A nanobody against a bacterial anti-sigma factor antagonist

The target is a bacterial anti-sigma factor antagonist. Its binding site combines loops bearing exposed methionine, tyrosine and aspartate side chains with a neighbouring helical surface. All structures and binding effects described here are computational estimates, which only experiments could confirm.

Target sequence: MKVELIDHDGVIVVSPSGEIDMYSSPELRKQLLSLIKKKTSPIIVALRDVSYIDSSGIATFVEALKRMMPYKGKLKITEIPESIMKIFNFSKLDKVFEMYETIDDAIKS

Starting nanobody: QVQLVESGGGLVQAGGSLRLSCAASGSTSSIHTTGWYRQAPGKERELVAAIDSLLGFTYYADSVKGRFTISRDNAKNTVYLQMNSLKPEDTAVYYCAASDHAIGETYWGQGTQVTVSS

The predicted pose of the binder on its target:
């Protein structure tokens, strides 16, 4: 799993690729916490290249969301593959996270 | 702290079966994802199978679907990997993993060798 940080028109996009699992989630967590320490907002996570996620990966996003609340930071998830969206819908996490179809939609919101 | 102890590895002929066990001890109340990884010489560690008790699913890598079954005995805090119809390509060190969602940490066993001969 690789995590890219992309500057998209002044907005930080976190773009992991491959599996977000027990092996890779600690590195993703480290990247998100680094941005939160700087009080980055919004943080956009693009899941286009993610092939697998489990609750270890989801817990990382939930922790990020909670840690952003004190500075009113916004965590936005975008470009979610259909297979990954089914996991979010089944677990009702579509009610927890701000989700958008494209990066541009997430930025404009 | 969580400690993971694997057992059940060994040498087996192609077409044979093995059952791996991963016993967890310590502070396990925040462990909701457990599974097995494997690493063959010169290759990257790969996820083989996982149980996600919070999301309620099991996962299998395509290379093992239909041959391997992951299961959990909650009373014993033990996860099993039943490996049937073994192939030489399954030869690897198998690692048990468990994710502690409360602290964002992953615990690993020391690994158990599985060798499948033709």
């Amino acid at each position: 799993m690789k995590v890219e940080l992309i500057d998209h028109d002044g907005v930080i996009v976190v773009s992991p690729s491959g599996e977000i699992d027990m092996y890779s989630s600690p590195e993703l967590r480290k990247q998100l916490l680094s941005l939160i320490k700087k009080k980055t907002s919004p943080i956009i996570v693009a899941l286009r290249d993610v092939s697998y996620i489990d609750s270890s990966g989801i817990a990382t996003f939930v922790e990020a969301l909670k840690r952003m609340m004190p500075y009113k930071g916004k965590l936005k998830i975008t470009e979610i593959p259909e297979s990954i969206m089914k996991i979010f819908n089944f677990s009702k996490l579509d009610k927890v996270f701000e989700m958008y179809e494209t990066i541009d939609d997430a930025i404009k919101s | 702290q969580v400690q993971l102890v694997e057992s059940g590895g060994g040498l087996v002929q192609a077409g044979g079966s093995l059952r791996l066990s991963c016993a967890a001890s310590g502070s396990t109340s925040s462990i909701h994802t457990t599974g097995w990884y494997r690493q063959a010489p010169g290759k990257e560690r790969e996820l083989v199978a996982a149980i996600d008790s919070l999301l309620g699913f099991t996962y299998y890598a395509d290379s093992v679907k239909g041959r391997f079954t992951i299961s959990r005995d909650n009373a014993k805090n033990t996860v099993y990997l039943q490996m049937n119809s073994l192939k030489p390509e399954d030869t690897a060190v198998y690692y048990c993993a468990a994710s502690d969602h409360a602290i964002g940490e992953t615990y690993w066993g020391q690994g158990t060798q599985v060798t499948v001969s033709s």

Residues are numbered sequentially along each chain, not by an antibody scheme. Every edit is in the nanobody and is made on the incumbent, the best design so far. At the start, the target's Met22 lies among the nanobody's CDR1, CDR3 and framework residues, its Tyr23 meets the framework, and its Tyr52, Asp54 and Ser55 face CDR2.

Trial 1. G35A/L54S alters Gly35 in CDR1, which grazes target Met22, and Leu54 in CDR2, which rests against target Ser55. The variant scores far below the starting design and cannot be placed reliably on the target. Crowding near Met22 or loss of the leucine's contact could be responsible.

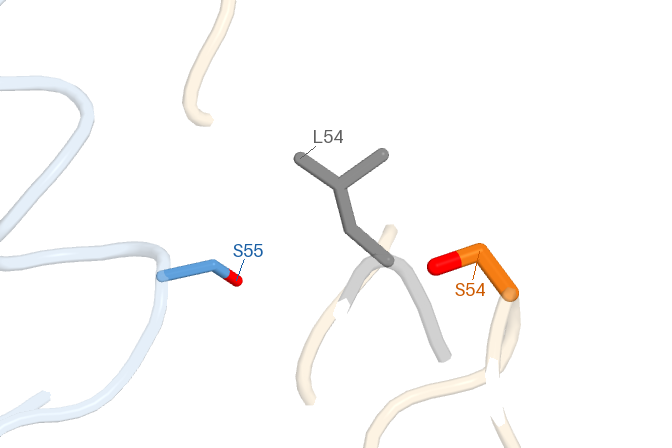
L54S near target Ser55, overlaid on the earlier pose, with the old side chain gray, the new one orange and target residues blue. Throughout, dashed lines are the polar contacts of just the one model drawn; the text follows the consensus of the predictions, so the two can differ.

Trial 2. D52G/F57M changes two CDR2 residues. Asp52 hydrogen-bonds to the side chain and backbone of target Ser55, despite lying near the like-charged target Asp54, while Phe57 contacts target Tyr52 and Asp54. Predicted affinity is much lower, and no dependable complex emerges. Glycine removes the repulsion but also the hydrogen-bonding side chain, and methionine lacks phenylalanine's flat ring; either loss may matter.

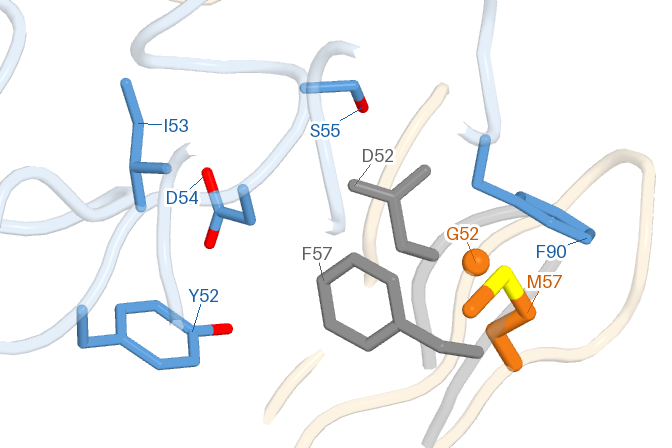
F57M and D52G overlaid on the earlier pose, near target Tyr52, Asp54 and Ser55.

Trial 3. T34V/D52K replaces Thr34, a CDR1 residue at the fringe of target Met22, and reverses the charge of Asp52, the partner of target Ser55. The pair is predicted to diminish binding sharply, leaving the pose uncertain. Lysine could in principle attract target Asp54, but it cannot accept hydrogen bonds as aspartate does.

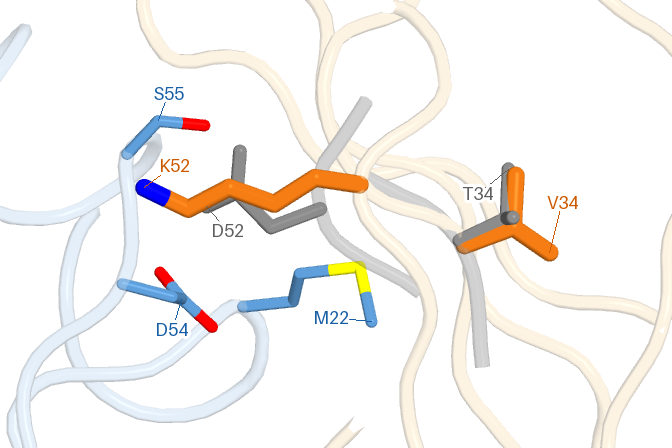
D52K and T34V overlaid on the earlier pose, near target Met22, Asp54 and Ser55.

Trial 4. G104I/E105K falls in CDR3, where Gly104 only brushes target Pro26 and Arg29 and Glu105 makes no lasting contact. The variant scores above the starting design and becomes the incumbent. Ile104 lies against target Arg29, Ala59, Thr60 and Glu63, whereas Lys105 stays unengaged. Burial of this helical patch plausibly outweighs the hydrogen bonds that nanobody Thr33 and His101 lose to target Ser55, although the charge change may also contribute.

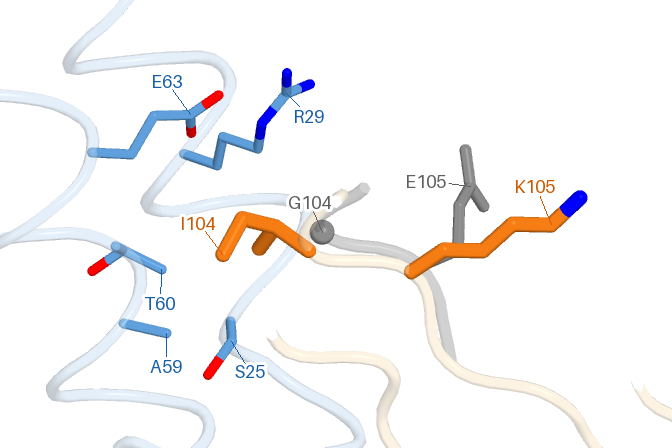
G104I and E105K with target Arg29, Ala59, Thr60 and Glu63.

Trial 5. G35Y/F57M/I104M/T106I touches all three CDRs. Gly35 borders target Met22, Phe57 meets target Tyr52 and Asp54, Ile104 covers the helical patch, and Thr106 contacts Met22 and hydrogen-bonds to its backbone. Predicted affinity falls steeply, without a reliable pose. Isoleucine at 106 has no hydroxyl and tyrosine at 35 needs much more room, but the four effects cannot be separated.

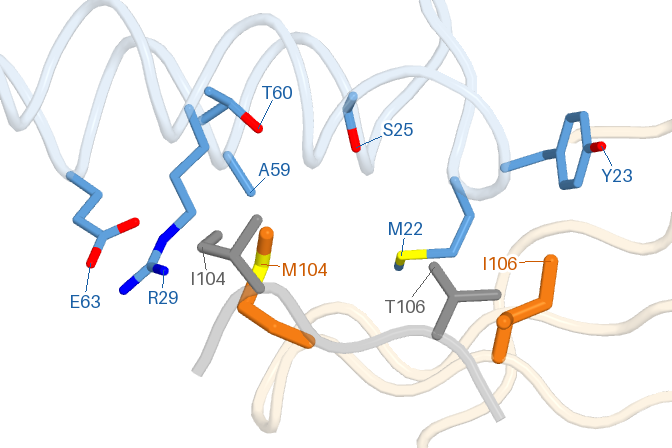
I104M and T106I with target Met22, Arg29, Ala59 and Glu63.

Trial 6. I103T/I104G replaces Ile103, which skims target Arg29, and returns Ile104 on the helical patch to glycine. This design scores far below the incumbent. Neither new residue keeps a steady hold on the target. Because Lys105 is still present, the result supports a role for nonpolar bulk in this part of CDR3, without isolating position 104.

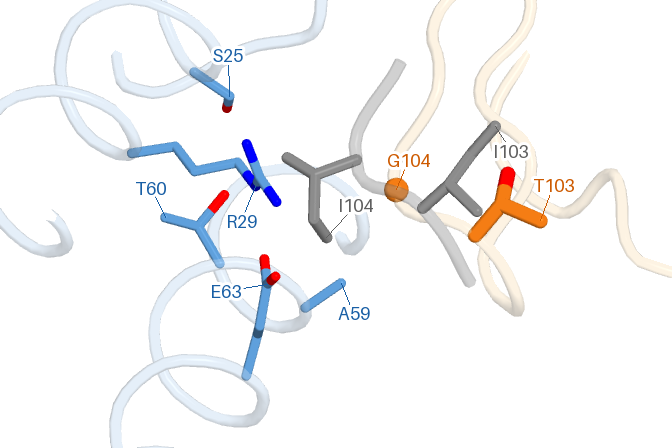
I104G and I103T with target Arg29, Ala59, Thr60 and Glu63.

Trial 7. L55I/Y59F/I103P/I104V spans CDR2 and CDR3. In the incumbent, Leu55 touches target Asp54, Ile58 and Ile87, Tyr59 meets target Tyr52, Ile103 skims target Arg29, and Ile104 covers the helical patch. Predicted affinity is lower. Phe59 preserves its contact and Pro103 remains peripheral, but Ile55 exchanges target Ile87 for Ser55, and Val104 retains only target Ala59 and Thr60. Shorter reach at those two positions may explain the decline.

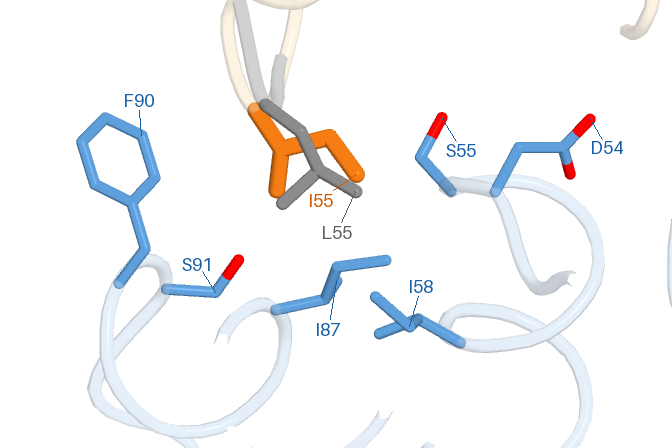
L55I with target Asp54, Ser55, Ile58 and Ile87.

Trial 8. A50G/L55Y/H101F/T106S alters Ala50, marginally in touch with target Tyr52, and Leu55, beside target Ile58 and Ile87. It also replaces two CDR3 residues, His101 against target Ser55, Ser56 and Ala59, and Thr106 against target Met22. The set is predicted to diminish binding greatly, and its placement is unreliable. Two new rings might crowd the interface, though no single edit can be blamed.

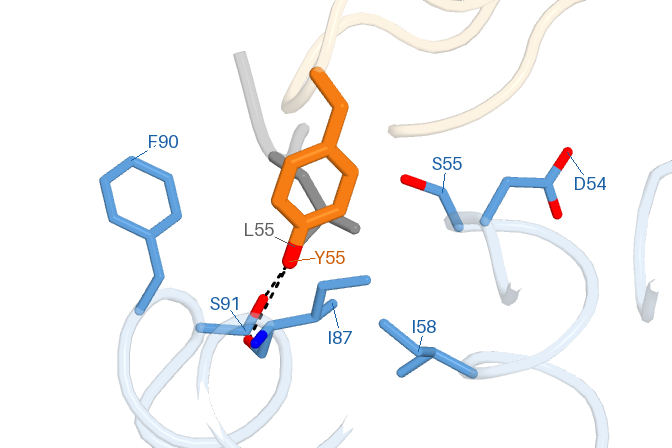
L55Y with target Asp54, Ser55, Ile58 and Ile87.

Trial 9. L55Y/Y59V enlarges Leu55, next to target Asp54, Ile58 and Ile87, and shrinks Tyr59, which lies against target Tyr52. The variant scores far below the incumbent, with no trustworthy binding geometry. Valine may be too short to replace the contact between the tyrosines, and the ring at 55 may add strain.

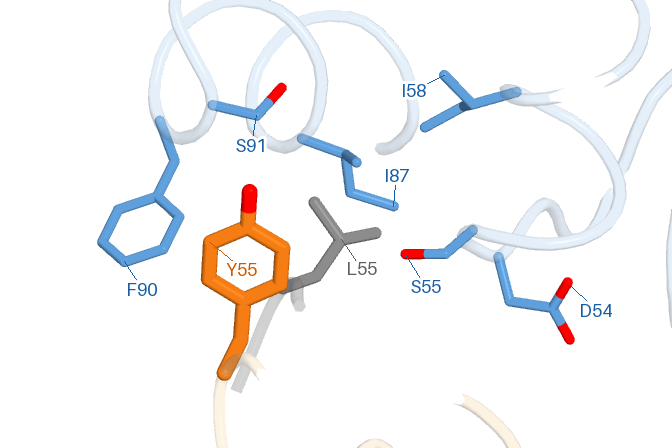
L55Y overlaid on the earlier pose, near target Asp54, Ile58 and Ile87.

Trial 10. L54S/I103V shortens Leu54, in contact with target Ser55, and Ile103, at the edge of target Arg29. Predicted affinity is far lower, and the docking is uncertain. L54S has now accompanied two large drops, suggesting that the leucine's cover over Ser55 is useful, although it is never edited alone.

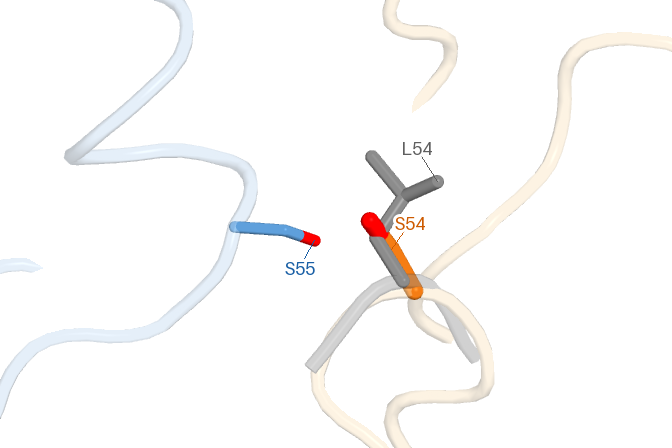
L54S beside target Ser55.

Trial 11. D52S/L55F/F57T/Y59R rewrites much of CDR2, including Asp52 at target Ser55, Leu55 at target Ile58 and Ile87, and Phe57 and Tyr59 at target Tyr52. Together the edits are predicted to diminish binding severely, and no convincing pose is found. Losing both rings around Tyr52 as well as the aspartate probably removes too much of the loop's grip.

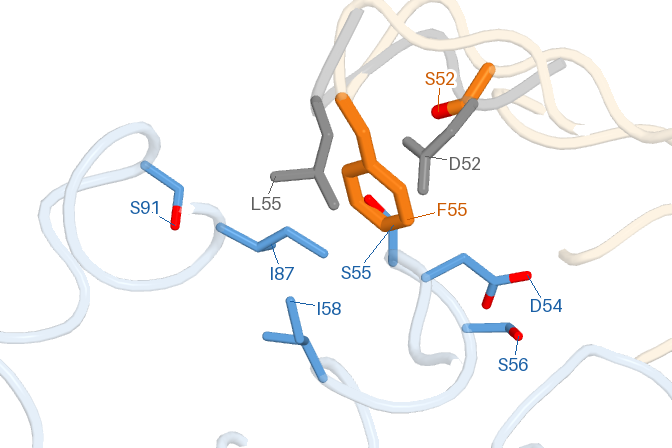
L55F and D52S overlaid on the earlier pose, near target Asp54, Ser55, Ile58 and Ile87.

Trial 12. T33V/H101I replaces Thr33 in CDR1, which contacts target Met22, and His101, which touches target Ser55, Ser56 and Ala59 and hydrogen-bonds to the Ser56 backbone. The pair is predicted to boost binding and is carried forward. Val33 reaches target Met22, Asp54 and Ser55, while Ile101 keeps both serine contacts without the hydrogen bond. Thr33 had already lost its bond to Ser55, so a similarly shaped nonpolar residue may be easier to bury, though the credit belongs to the pair.

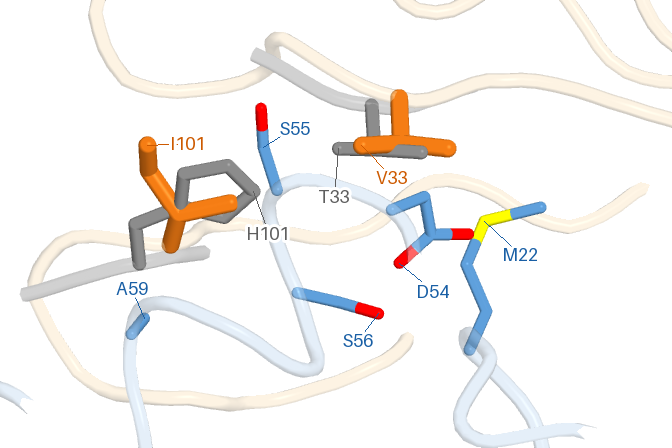
T33V and H101I with target Met22, Asp54, Ser55 and Ser56.

Trial 13. L55Y/S99Y puts tyrosines in place of Leu55, beside target Asp54, Ile58 and Ile87, and CDR3 Ser99, against target Met22. The variant scores below the incumbent. Tyr55 meets target Ser55, Ile58 and Ser91, and Tyr99 adds target Ser56 and Ala59. However, nanobody Leu54 and Ile101 lose touch with Ser55, and Asp52 no longer lies close to target Asp54. The larger rings may be pushing their neighbours off the surface.

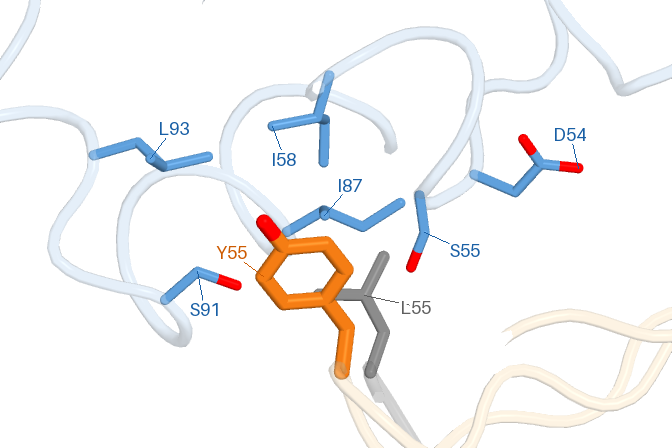
L55Y with target Ser55, Ile58, Ile87 and Ser91.

Trial 14. L54I/L55K/A97S/I104Q changes Leu54 at target Ser55, Leu55 at target Ile58 and Ile87, Ala97 at target Met22, and Ile104 on the helical patch, where it now also touches target Ser25. Predicted affinity drops far below the incumbent's, with the pose unresolved. Three nonpolar contact residues become polar or charged, which probably makes them costlier to bury.

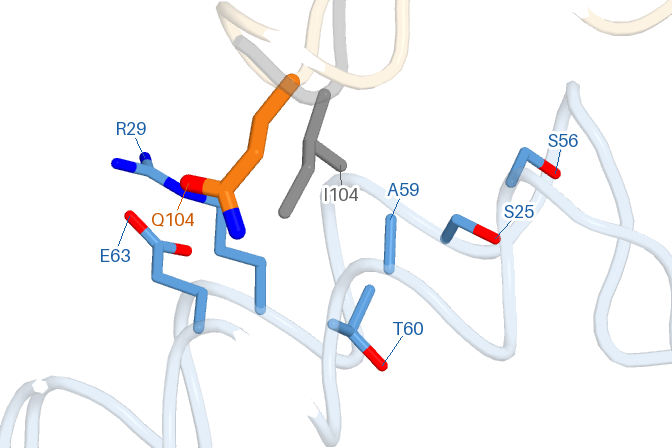
I104Q overlaid on the earlier pose, near target Arg29, Ala59, Thr60 and Glu63.

Trial 15. T34N/L55I/I104S/T106S alters Thr34, peripheral to target Met22, Leu55 at target Ile58 and Ile87, Ile104 on the helical patch, and Thr106, bonded to the Met22 backbone. The design scores far below the incumbent. All four replacements make only glancing contacts, Ser106 lacks the hydrogen bond, and nanobody Ile101 loses target Ser56. The smaller CDR3 side chains appear to leave the interface loosely filled.

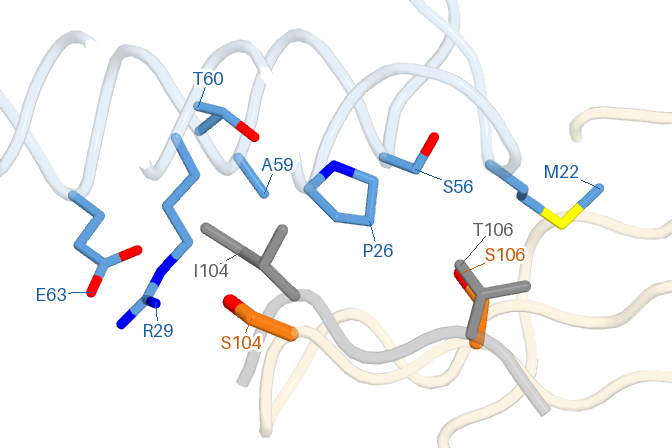
I104S and T106S with target Met22, Ala59, Thr60 and Glu63.

Trial 16. D52Y/F57M replaces Asp52, hydrogen-bonded to target Ser55, and Phe57, against target Tyr52 and Asp54. Predicted affinity is much lower, and the nanobody adopts a different pose. Tyr52 of the nanobody bonds to the backbone of target Lys92 and touches Leu93 and Val96, while its Met57 meets target Met69 and Val96. The shift suggests that the original residues help set the nanobody's position.

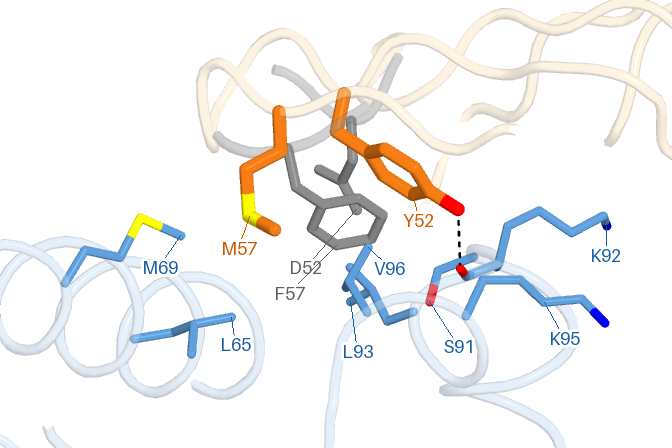
D52Y and F57M near target Met69, Lys92, Leu93 and Val96, with the old binder overlaid on the new pose.

Trial 17. T28F/S29D/T34L/S53V changes three CDR1 residues and one in CDR2. Thr34 grazes target Met22, and the others have no persistent target contact. The variant scores above the incumbent and replaces it. Leu34 still only grazes Met22 and the rest remain unengaged, so contacts do not explain the gain. An effect on loop shape is possible.

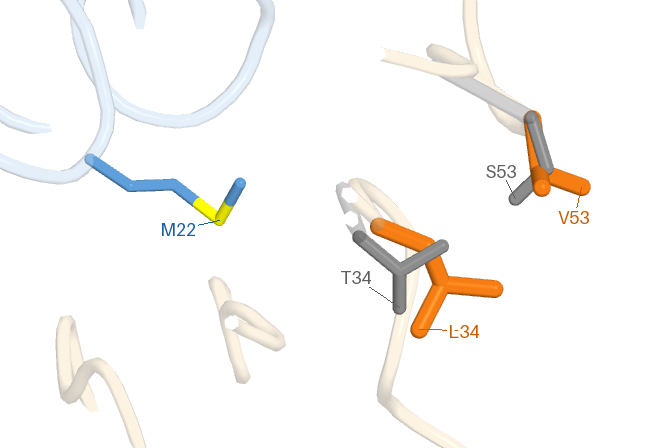
T34L and S53V with target Met22.

Trial 18. G35Y/I104R replaces Gly35, bordering target Met22, and Ile104, now against target Ala59 and Glu63. The edits are predicted to diminish binding substantially. Arg104 forms a salt bridge with Glu63 but approaches the like-charged target Arg29 and Arg67. Tyr35 hydrogen-bonds to target Asp54, Ser56 and the Met22 backbone, and nanobody Ser99 and Trp108 gain contacts. Meanwhile, nanobody Val33 loses target Met22 and Ser55, and Tyr37 loses its bond to the Met22 backbone. Repulsion and displacement probably outweigh the additions.

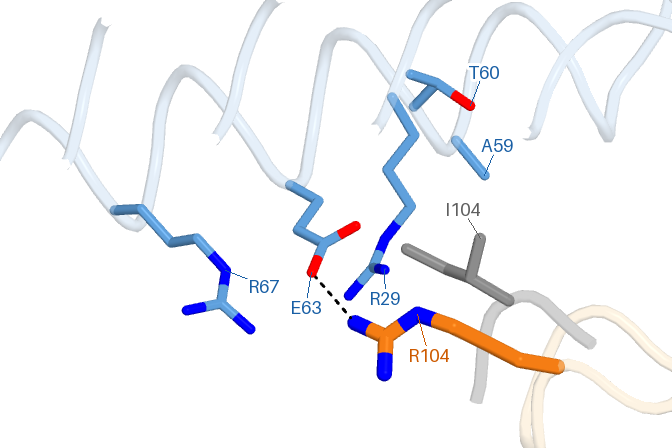
I104R with target Arg29, Ala59, Glu63 and Arg67.

Trial 19. D52I/I101G changes two residues that meet target Ser55, Asp52 through hydrogen bonds and Ile101 through packing. Predicted affinity is far lower, and no pose can be assigned with confidence. The pair plausibly strips that serine of both a polar partner and nonpolar cover.

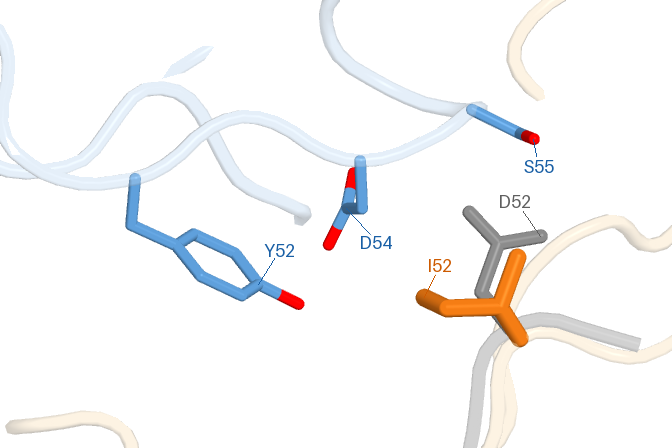
D52I overlaid on the earlier pose, near target Tyr52, Asp54 and Ser55.

The best design overall comes from trial 17 and carries T28F/S29D/T33V/T34L/S53V/H101I/G104I/E105K. It scores far above the starting nanobody, and its interface is predicted with confidence.

Final nanobody: QVQLVESGGGLVQAGGSLRLSCAASGSFDSIHVLGWYRQAPGKERELVAAIDVLLGFTYYADSVKGRFTISRDNAKNTVYLQMNSLKPEDTAVYYCAASDIAIIKTYWGQGTQVTVSS

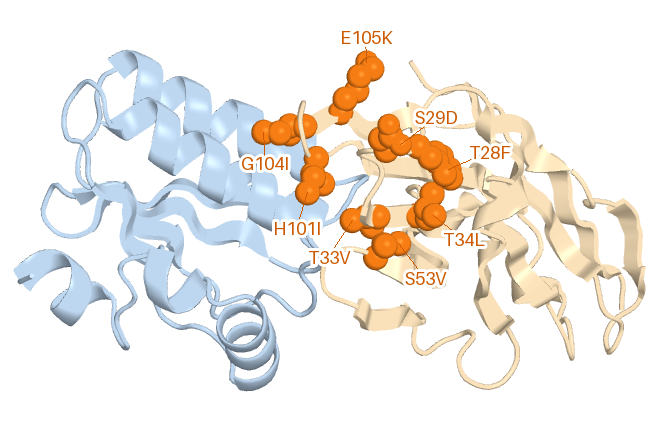
The final complex, with the target pale blue, the nanobody pale orange and side chains that differ from the start as orange spheres.

The predictions favor a close, largely nonpolar enclosure of target Met22, supplied by nanobody Val33, Ala97, Ser99 and Thr106, with Gly35 left small. Framework Tyr37 hydrogen-bonds to target Asp21 and the Met22 and Tyr23 backbone, and Arg45 and Trp108 flank Tyr23; these framework positions were not varied. Target Tyr52 appears to want aromatic partners at 57 and 59, alongside Leu47.

At target Ser55, the predictions favor hydrogen bonding from nanobody Asp52, with aliphatic cover from Val33, Leu54 and Ile101. Every variant lacking that aspartate scores far lower despite shedding its repulsion with target Asp54, although each carries other edits. On the patch around target Ala59 and Glu63, isoleucine is the preferred residue at 104. Leucine is also the preferred residue tried at 55, even though it is not among the final design's firm contacts.

The changes to avoid, by these predictions, are large rings crowded beside Met22, small or polar replacements for the aliphatic contacts, and a positive charge at 104, where target arginines flank Glu63. Since edits always come in groups, these preferences remain inferences about individual positions.